Mutating a minibinder against a flavin reductase like protein

The target is a flavin reductase like domain-containing protein from Mycoplasmatota.

Target sequence: MAKVVFIDMKESKDFQFTENLFKNLGQDYALLTAGVENDFNTMTVGWATFGVIWGKNVITCYVRPSRFTYEFMEKNDYFTLSFYDARFIAQLTYLGTHSGRNEDKVGKVGFKPLLCGESVTFEEAKVTFLCKKIYHQNLDEHQIAASIKERYYPRDDFHRFYIGEILKTFVNE

Starting minibinder: GEMSVNEKLEEVLASAPDPREAKIRIVEILAEARQKGEKVDPEILARARKAADEGADADDFDIYQDIIFHFL

Predicted complex (target, then binder):
């Protein structure tokens, strides 16, 4: 199943963003997906960082513990972060405003799941980063600048962040 | 042809949906407006924010604050 899933997506060993990463993430958003075939969930995110630590190319992502996707992030070793052409903003907005706990929101927007190693991505993605979790921590409320805490955490729902090693990058032609 | 962001927001506010539905609809309108580079009338934005702040988040509802703060 996984091999059939990637017929139209190619691994890229030297992928480079050709557009502004901050626009691609902060305005066009991405999907954070965790789980396996028939048991996965996704959410729309505008928060992620890309970097190098421990000699690895990594993505850091952030999930509030109250989110349905948090349950999938906690029980799975892998996740994907996937990016989409701006024309999909309506679908990403729907996925980011509706819970997979109570509906098949992926089916509702017409996105088609693809097996991606030990995780899941979507046919509609223009690029997918397959990541393996190597660290996690809850944001420490005592270390957050007061104005940020007041603005983003009025209910004390601090994000857990996950650092994932980028194992493979897939591009859609 | 298409309704402006301000007109869309006024329509949501006039229909007075329940707070959660209002929050979802306002986020959808503003996300599209941000992508198109549209400006939002500050008075209408303030009313939309007040209406949306009363809405409970969905379990995977994570983008509201960033979208609202983009326009402030």
């Amino acid at each position: 199943m996984a091999k059939v899933v990637f017929i139209d997506m190619k691994e890229s060993k030297d992928f480079q963003f050709t557009e502004n990463l901050f626009k691609n993430l902060g305005q066009d958003y991405a999907l954070l997906t965790a789980g396996v075939e028939n048991d996965f969930n996704t959410m729309t995110v505008g928060w992620a960082t890309f970097g190098v630590i421990w000699g690895k190319n990594v993505i850091t992502c952030y999930v509030r513990p109250s989110r349905f996707t948090y349950e999938f992030m906690e029980k799975n070793d892998y996740f994907t972060l996937s990016f989409y052409d701006a024309r999909f903003i309506a679908q990403l907005t729907y996925l980011g405003t509706h819970s997979g706990r109570n509906e098949d929101k992926v089916g509702k927007v017409g996105f088609k799941p693809l097996l991606c190693g030990e995780s899941v991505t979507f046919e509609e993605a223009k690029v997918t980063f397959l990541c393996k979790k190597i660290y996690h921590q809850n944001l420490d409320e005592h270390q957050i600048a007061a104005s940020i805490k007041e603005r983003y955490y009025p209910r004390d729902d601090f994000h857990r962040f996950y650092i994932g090693e980028i194992l493979k990058t897939f591009v859609n032609e | 042809g298409e309704m402006s962001v301000n007109e869309k927001l006024e329509e949501v506010l006039a229909s007075a949906p329940d707070p959660r539905e209002a929050k979802i609809r306002i986020v959808e309108i503003l996300a599209e407006a941000r992508q198109k580079g549209e400006k939002v009338d500050p008075e209408i934005l303030a009313r939309a924010r007040k209406a949306a702040d009363e809405g409970a988040d969905a379990d995977d509802f994570d983008i509201y604050q960033d979208i609202i703060f983009h326009f402030l």

Every structure here, and every gain, loss or tie in binding, is computed rather than measured.

Q: With the starting design as the template, what does R34Y/F69I do?

A: It is predicted to weaken binding. In the template, Arg34 on helix 2 hydrogen bonds to the backbone of target Gly26, while Phe69 on helix 4 rests against target Arg151 and Tyr152. The mutant gives up a flexible charged donor at one site and a flat ring at the other. It cannot be placed reliably on the target, so its new contacts are unknown.

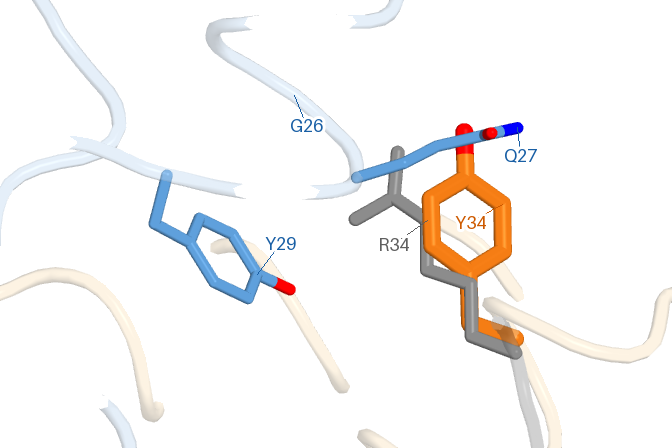
R34Y near target Gly26, Gln27 and Tyr29, with the old side chain gray, the new one orange and target residues blue. Each close-up shows one of several predicted models, with close polar atoms joined by dashes; the description keeps to bonds found in a majority of the models.

Q: How does R34T/D62Q fare?

A: This mutant is inferior by the score. Binder Asp62, on helix 4, forms salt bridges with target Arg64 and Arg67, which neutral glutamine cannot make. Threonine may also be too short to reach target Gly26. With no dependable model of the complex, both explanations are inferences.

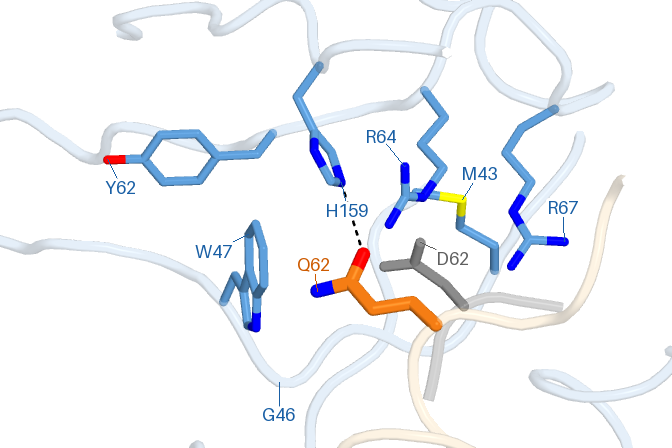
D62Q among target Met43, Trp47, Arg64 and Arg67.

Q: What about D59N/D62W?

A: A much weaker binder is expected. Asp59, in the binder loop before helix 4, pairs with target Arg101, so the two mutations each remove an acid facing arginine. Tryptophan adds considerable bulk as well, though where it settles is uncertain.

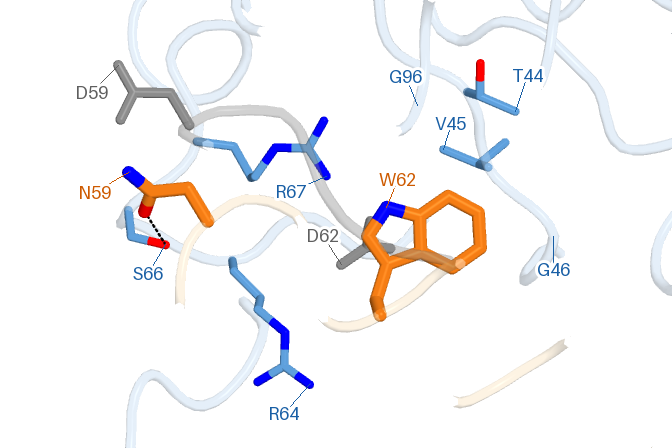
D59N/D62W with target Thr44, Arg64, Ser66 and Arg67.

Q: What happens with R20L/I63K?

A: Binding is predicted to be severely impaired. Binder Arg20 on helix 2 only grazes target Thr97, whereas Ile63 on helix 4 sits against target Thr44. Burying a lysine charge there could be costly, but the mutant's placement is unresolved and neither mutation is tested alone.

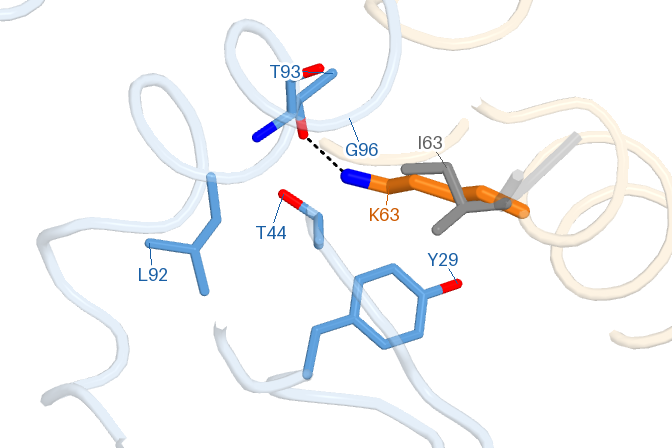
I63K with target Tyr29, Thr44, Leu92 and Gly96.

Q: How does D62Q/I63F compare with the template?

A: It is expected to be a weaker binder. The charge facing target Arg64 and Arg67 disappears, and a large ring replaces the branched side chain beside target Thr44. Crowding is plausible, but no trustworthy structure shows it.

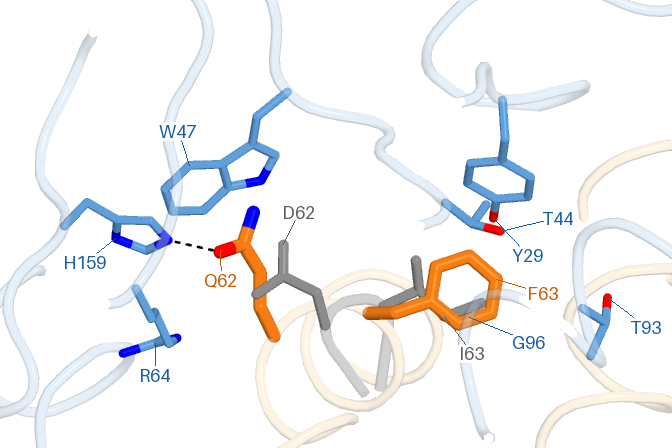
D62Q/I63F near target Tyr29, Thr44, Trp47 and Arg64.

Q: What do two histidines on helix 2, V27H/R34H, do?

A: They are predicted to impair binding, and no clear binding mode emerges. Binder Val27 offers target Thr97 a small nonpolar surface, which a polar ring may not replace. Histidine is also shorter than arginine and mostly uncharged, perhaps a poorer partner for the backbone of target Gly26.

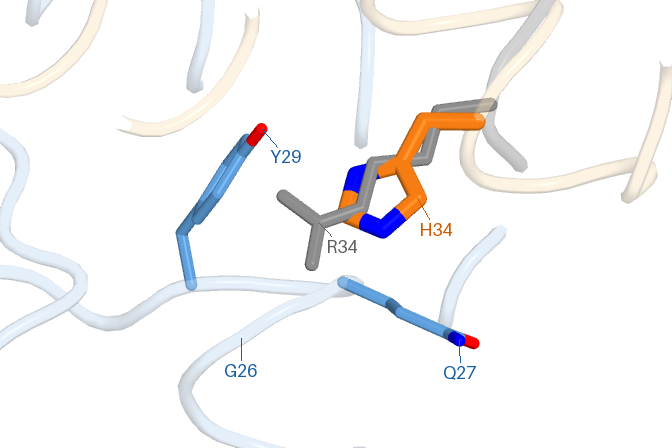
R34H beside target Gly26, Gln27 and Tyr29.

Q: And D62Q/D66E?

A: By the score, it is far inferior. Binder Asp66 on helix 4 hydrogen bonds to target Trp47 and Tyr152. Glutamate keeps the charge but extends it by a carbon, which might spoil that geometry on top of the charge lost at position 62. The model is too uncertain to confirm this.

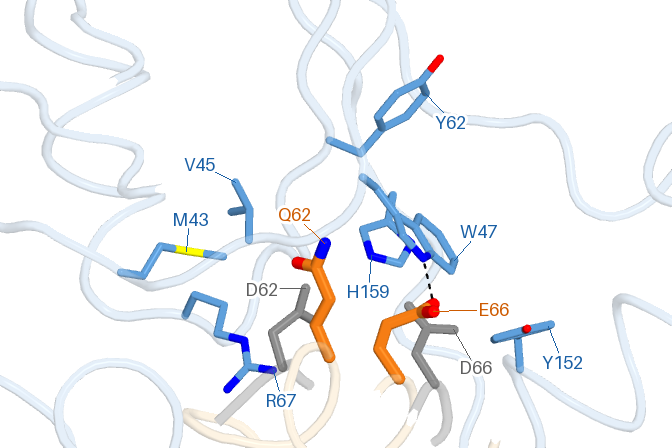
D62Q/D66E with target Trp47, Arg67, Tyr152 and His159.

Q: What is the effect of D62H/Q65W?

A: It is predicted to weaken binding greatly. Binder Gln65 on helix 4 hydrogen bonds to target Arg64 and the backbone of Arg151. Rings replace both this amide and the nearby acid, probably disturbing their polar network, although the new arrangement remains undetermined.

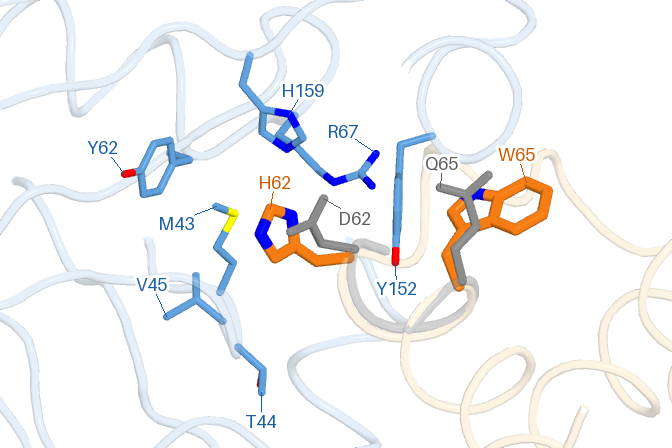
D62H/Q65W with target Met43, Arg67, Tyr152 and His159.

Q: What comes of shortening two helix 4 side chains with D66S/I67V?

A: The result is inferior by the score. Serine may fall short of target Trp47 and Tyr152, and valine offers target Tyr29 less surface than binder Ile67 does. There is no reliable complex in which to check either idea.

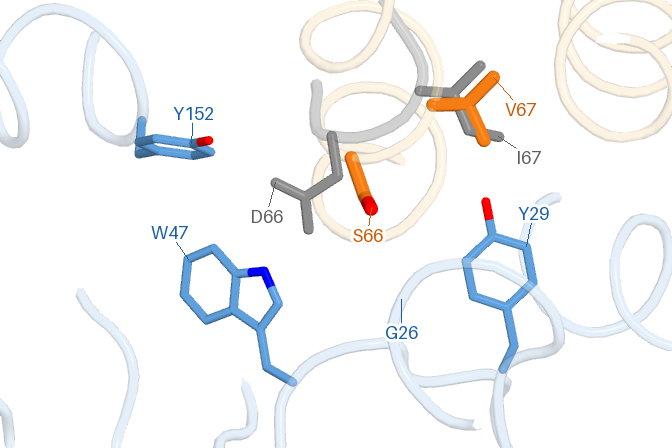
D66S/I67V near target Tyr29, Trp47 and Tyr152.

Q: How does A31V/A58G fare?

A: It is predicted to strengthen binding greatly and becomes the template. Binder Ala31 on helix 2 only brushes target Ile89 and Thr93, while the larger Val31 nestles against Ile89, a natural hydrophobic pairing. Loop position 58 makes little contact before or after, though glycine may let the backbone adjust. Elsewhere, binder Ile63 gains contact with target Tyr29 and Gly96, and binder Arg34 bonds to the backbone of target Gln27, while binder Asp59 lets go of target Ser99. Either mutation, or both, could be responsible.

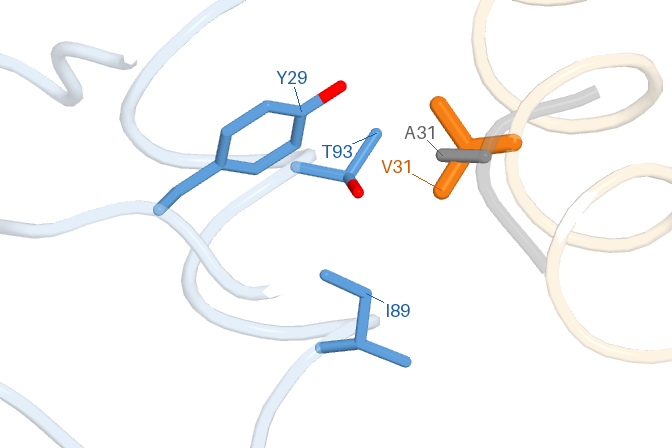
A31V with target Tyr29, Ile89 and Thr93.

Q: On this template, what does D59Q/D62N do?

A: Predicted binding is about unchanged, and the template stays. Here binder Asp59 has no stable partner, and Gln59 merely skims target Ser66 and Arg67. Binder Asp62 engages target Arg64 and His159, whereas Asn62 holds no lasting contact. The contacts do not explain why that loss is tolerated.

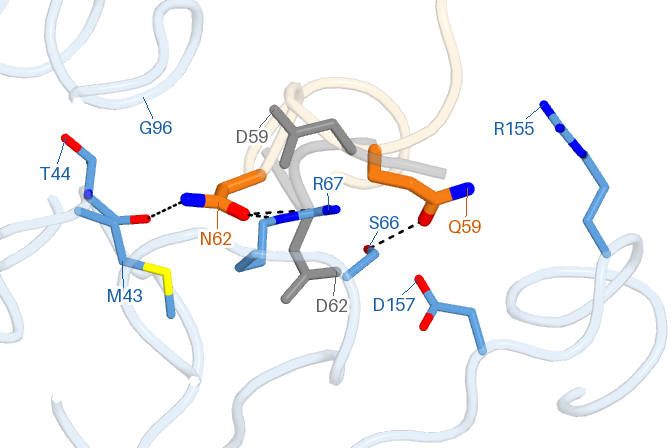
D59Q/D62N with target Met43, Ser66, Arg67 and Arg155.

Q: What about K23M/I24V on helix 2?

A: This pair is predicted to improve binding and is carried forward in the template. Binder Lys23 has no consistent contact, but Met23 lies against target Thr97, plausibly because an uncharged chain suits the threonine's methyl group. Binder Val24 keeps isoleucine's contact with target His98 but not Thr97. Binder Asp57 gains a salt bridge to target Arg155 and Asp59 regains target Ser99, while binder Asp62 loses its bonds to target Arg64 and His159, and Asp66 its bond to target Tyr152. The credit cannot be divided between the mutations.

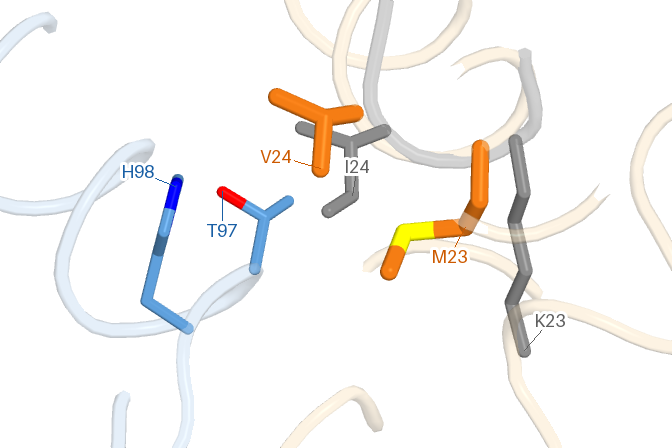
K23M/I24V beside target Thr97 and His98.

Q: What happens with D60G/D62K?

A: The mutant is expected to be a far weaker binder. Asp60 in the binder loop hydrogen bonds to target Asn41, Thr69 and nearby backbone, and pairs with target Lys105. Glycine keeps none of this. Binder Asp62, now paired with target Arg67, becomes a lysine lying against target Gly46 and Trp47. The whole binder shifts, consistent with a lost anchor and charge repulsion.

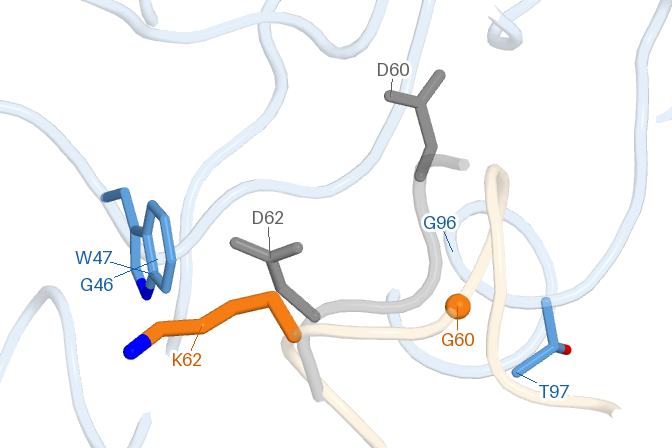
D60G/D62K near target Gly46, Trp47, Gly96 and Thr97, with the old binder laid onto the new pose.

Q: How does M23Q/I63L compare?

A: It is predicted to weaken binding. The more polar Gln23 loses methionine's contact with target Thr97, supporting a role for nonpolar packing there. Binder Leu63 touches the same target residues as isoleucine, but its different shape could still matter. Binder Asp60 also loses target Asn41 and Met43.

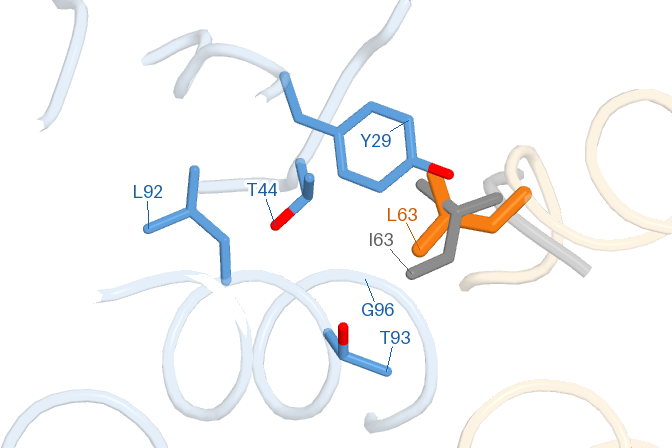
I63L among target Tyr29, Thr44 and Gly96.

Q: What does D62Q/F69W do?

A: It is predicted to impair binding sharply. Binder Gln62 leans on target Trp47, giving up aspartate's contact with Met43 and salt bridge to Arg67. Binder Trp69 keeps target Arg151 but loses Tyr152, so the larger ring seems to fit less well. The binder loop's salt bridges to target Arg155 and Lys105 vanish too.

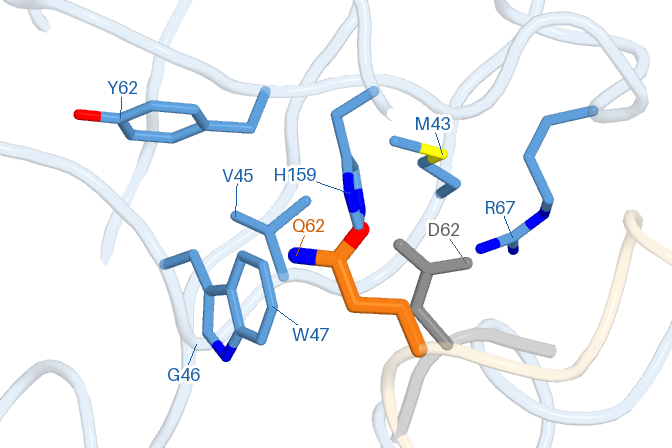
D62Q with target Met43, Trp47, Arg67 and His159.

The best design overall is K23M/I24V/A31V/A58G, which is expected to be a much stronger binder than the starting design.

Final sequence: GEMSVNEKLEEVLASAPDPREAMVRIVEILVEARQKGEKVDPEILARARKAADEGADGDDFDIYQDIIFHFL

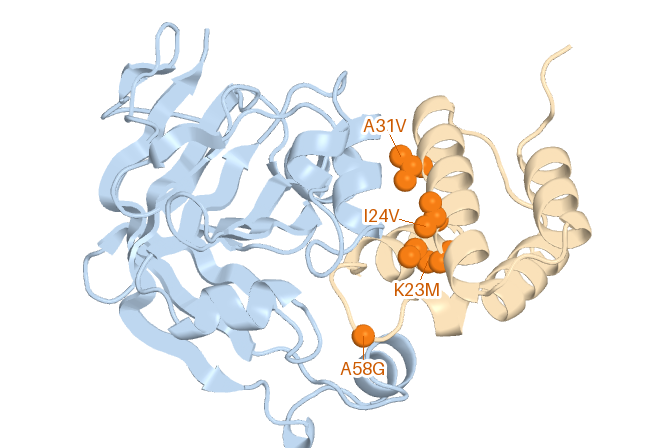
The final complex, with the target pale blue, the binder pale orange and side chains that differ from the start as orange spheres.

For this target, the predictions favor an acidic binder loop flanked by nonpolar packing. On helix 2, that means Met23 and Val27 against target Thr97, Val24 against target His98 and Val31 against target Ile89, with the long Arg34 reaching the target backbone. In the loop, Gly58 accompanies Asp57, Asp59 and Asp60, which meet target Arg155, Arg101 and Lys105 respectively. On helix 4, they favor Asp62 near target Arg67, branched Ile63 against target Tyr29 and Thr44, hydrogen bonding side chains in Gln65 and Asp66, and the Phe69 ring against target Arg151 and Tyr152.

The predictions disfavor lysine at binder positions 62 or 63, bulkier rings along helix 4, polar replacements at 23 or 27, and removing Arg34 or Asp60. Every mutant that changes Asp62 fares worse except the one with similarly sized asparagine, so size may matter there as much as charge. Because all mutations come in pairs, each preference for a single position remains an inference.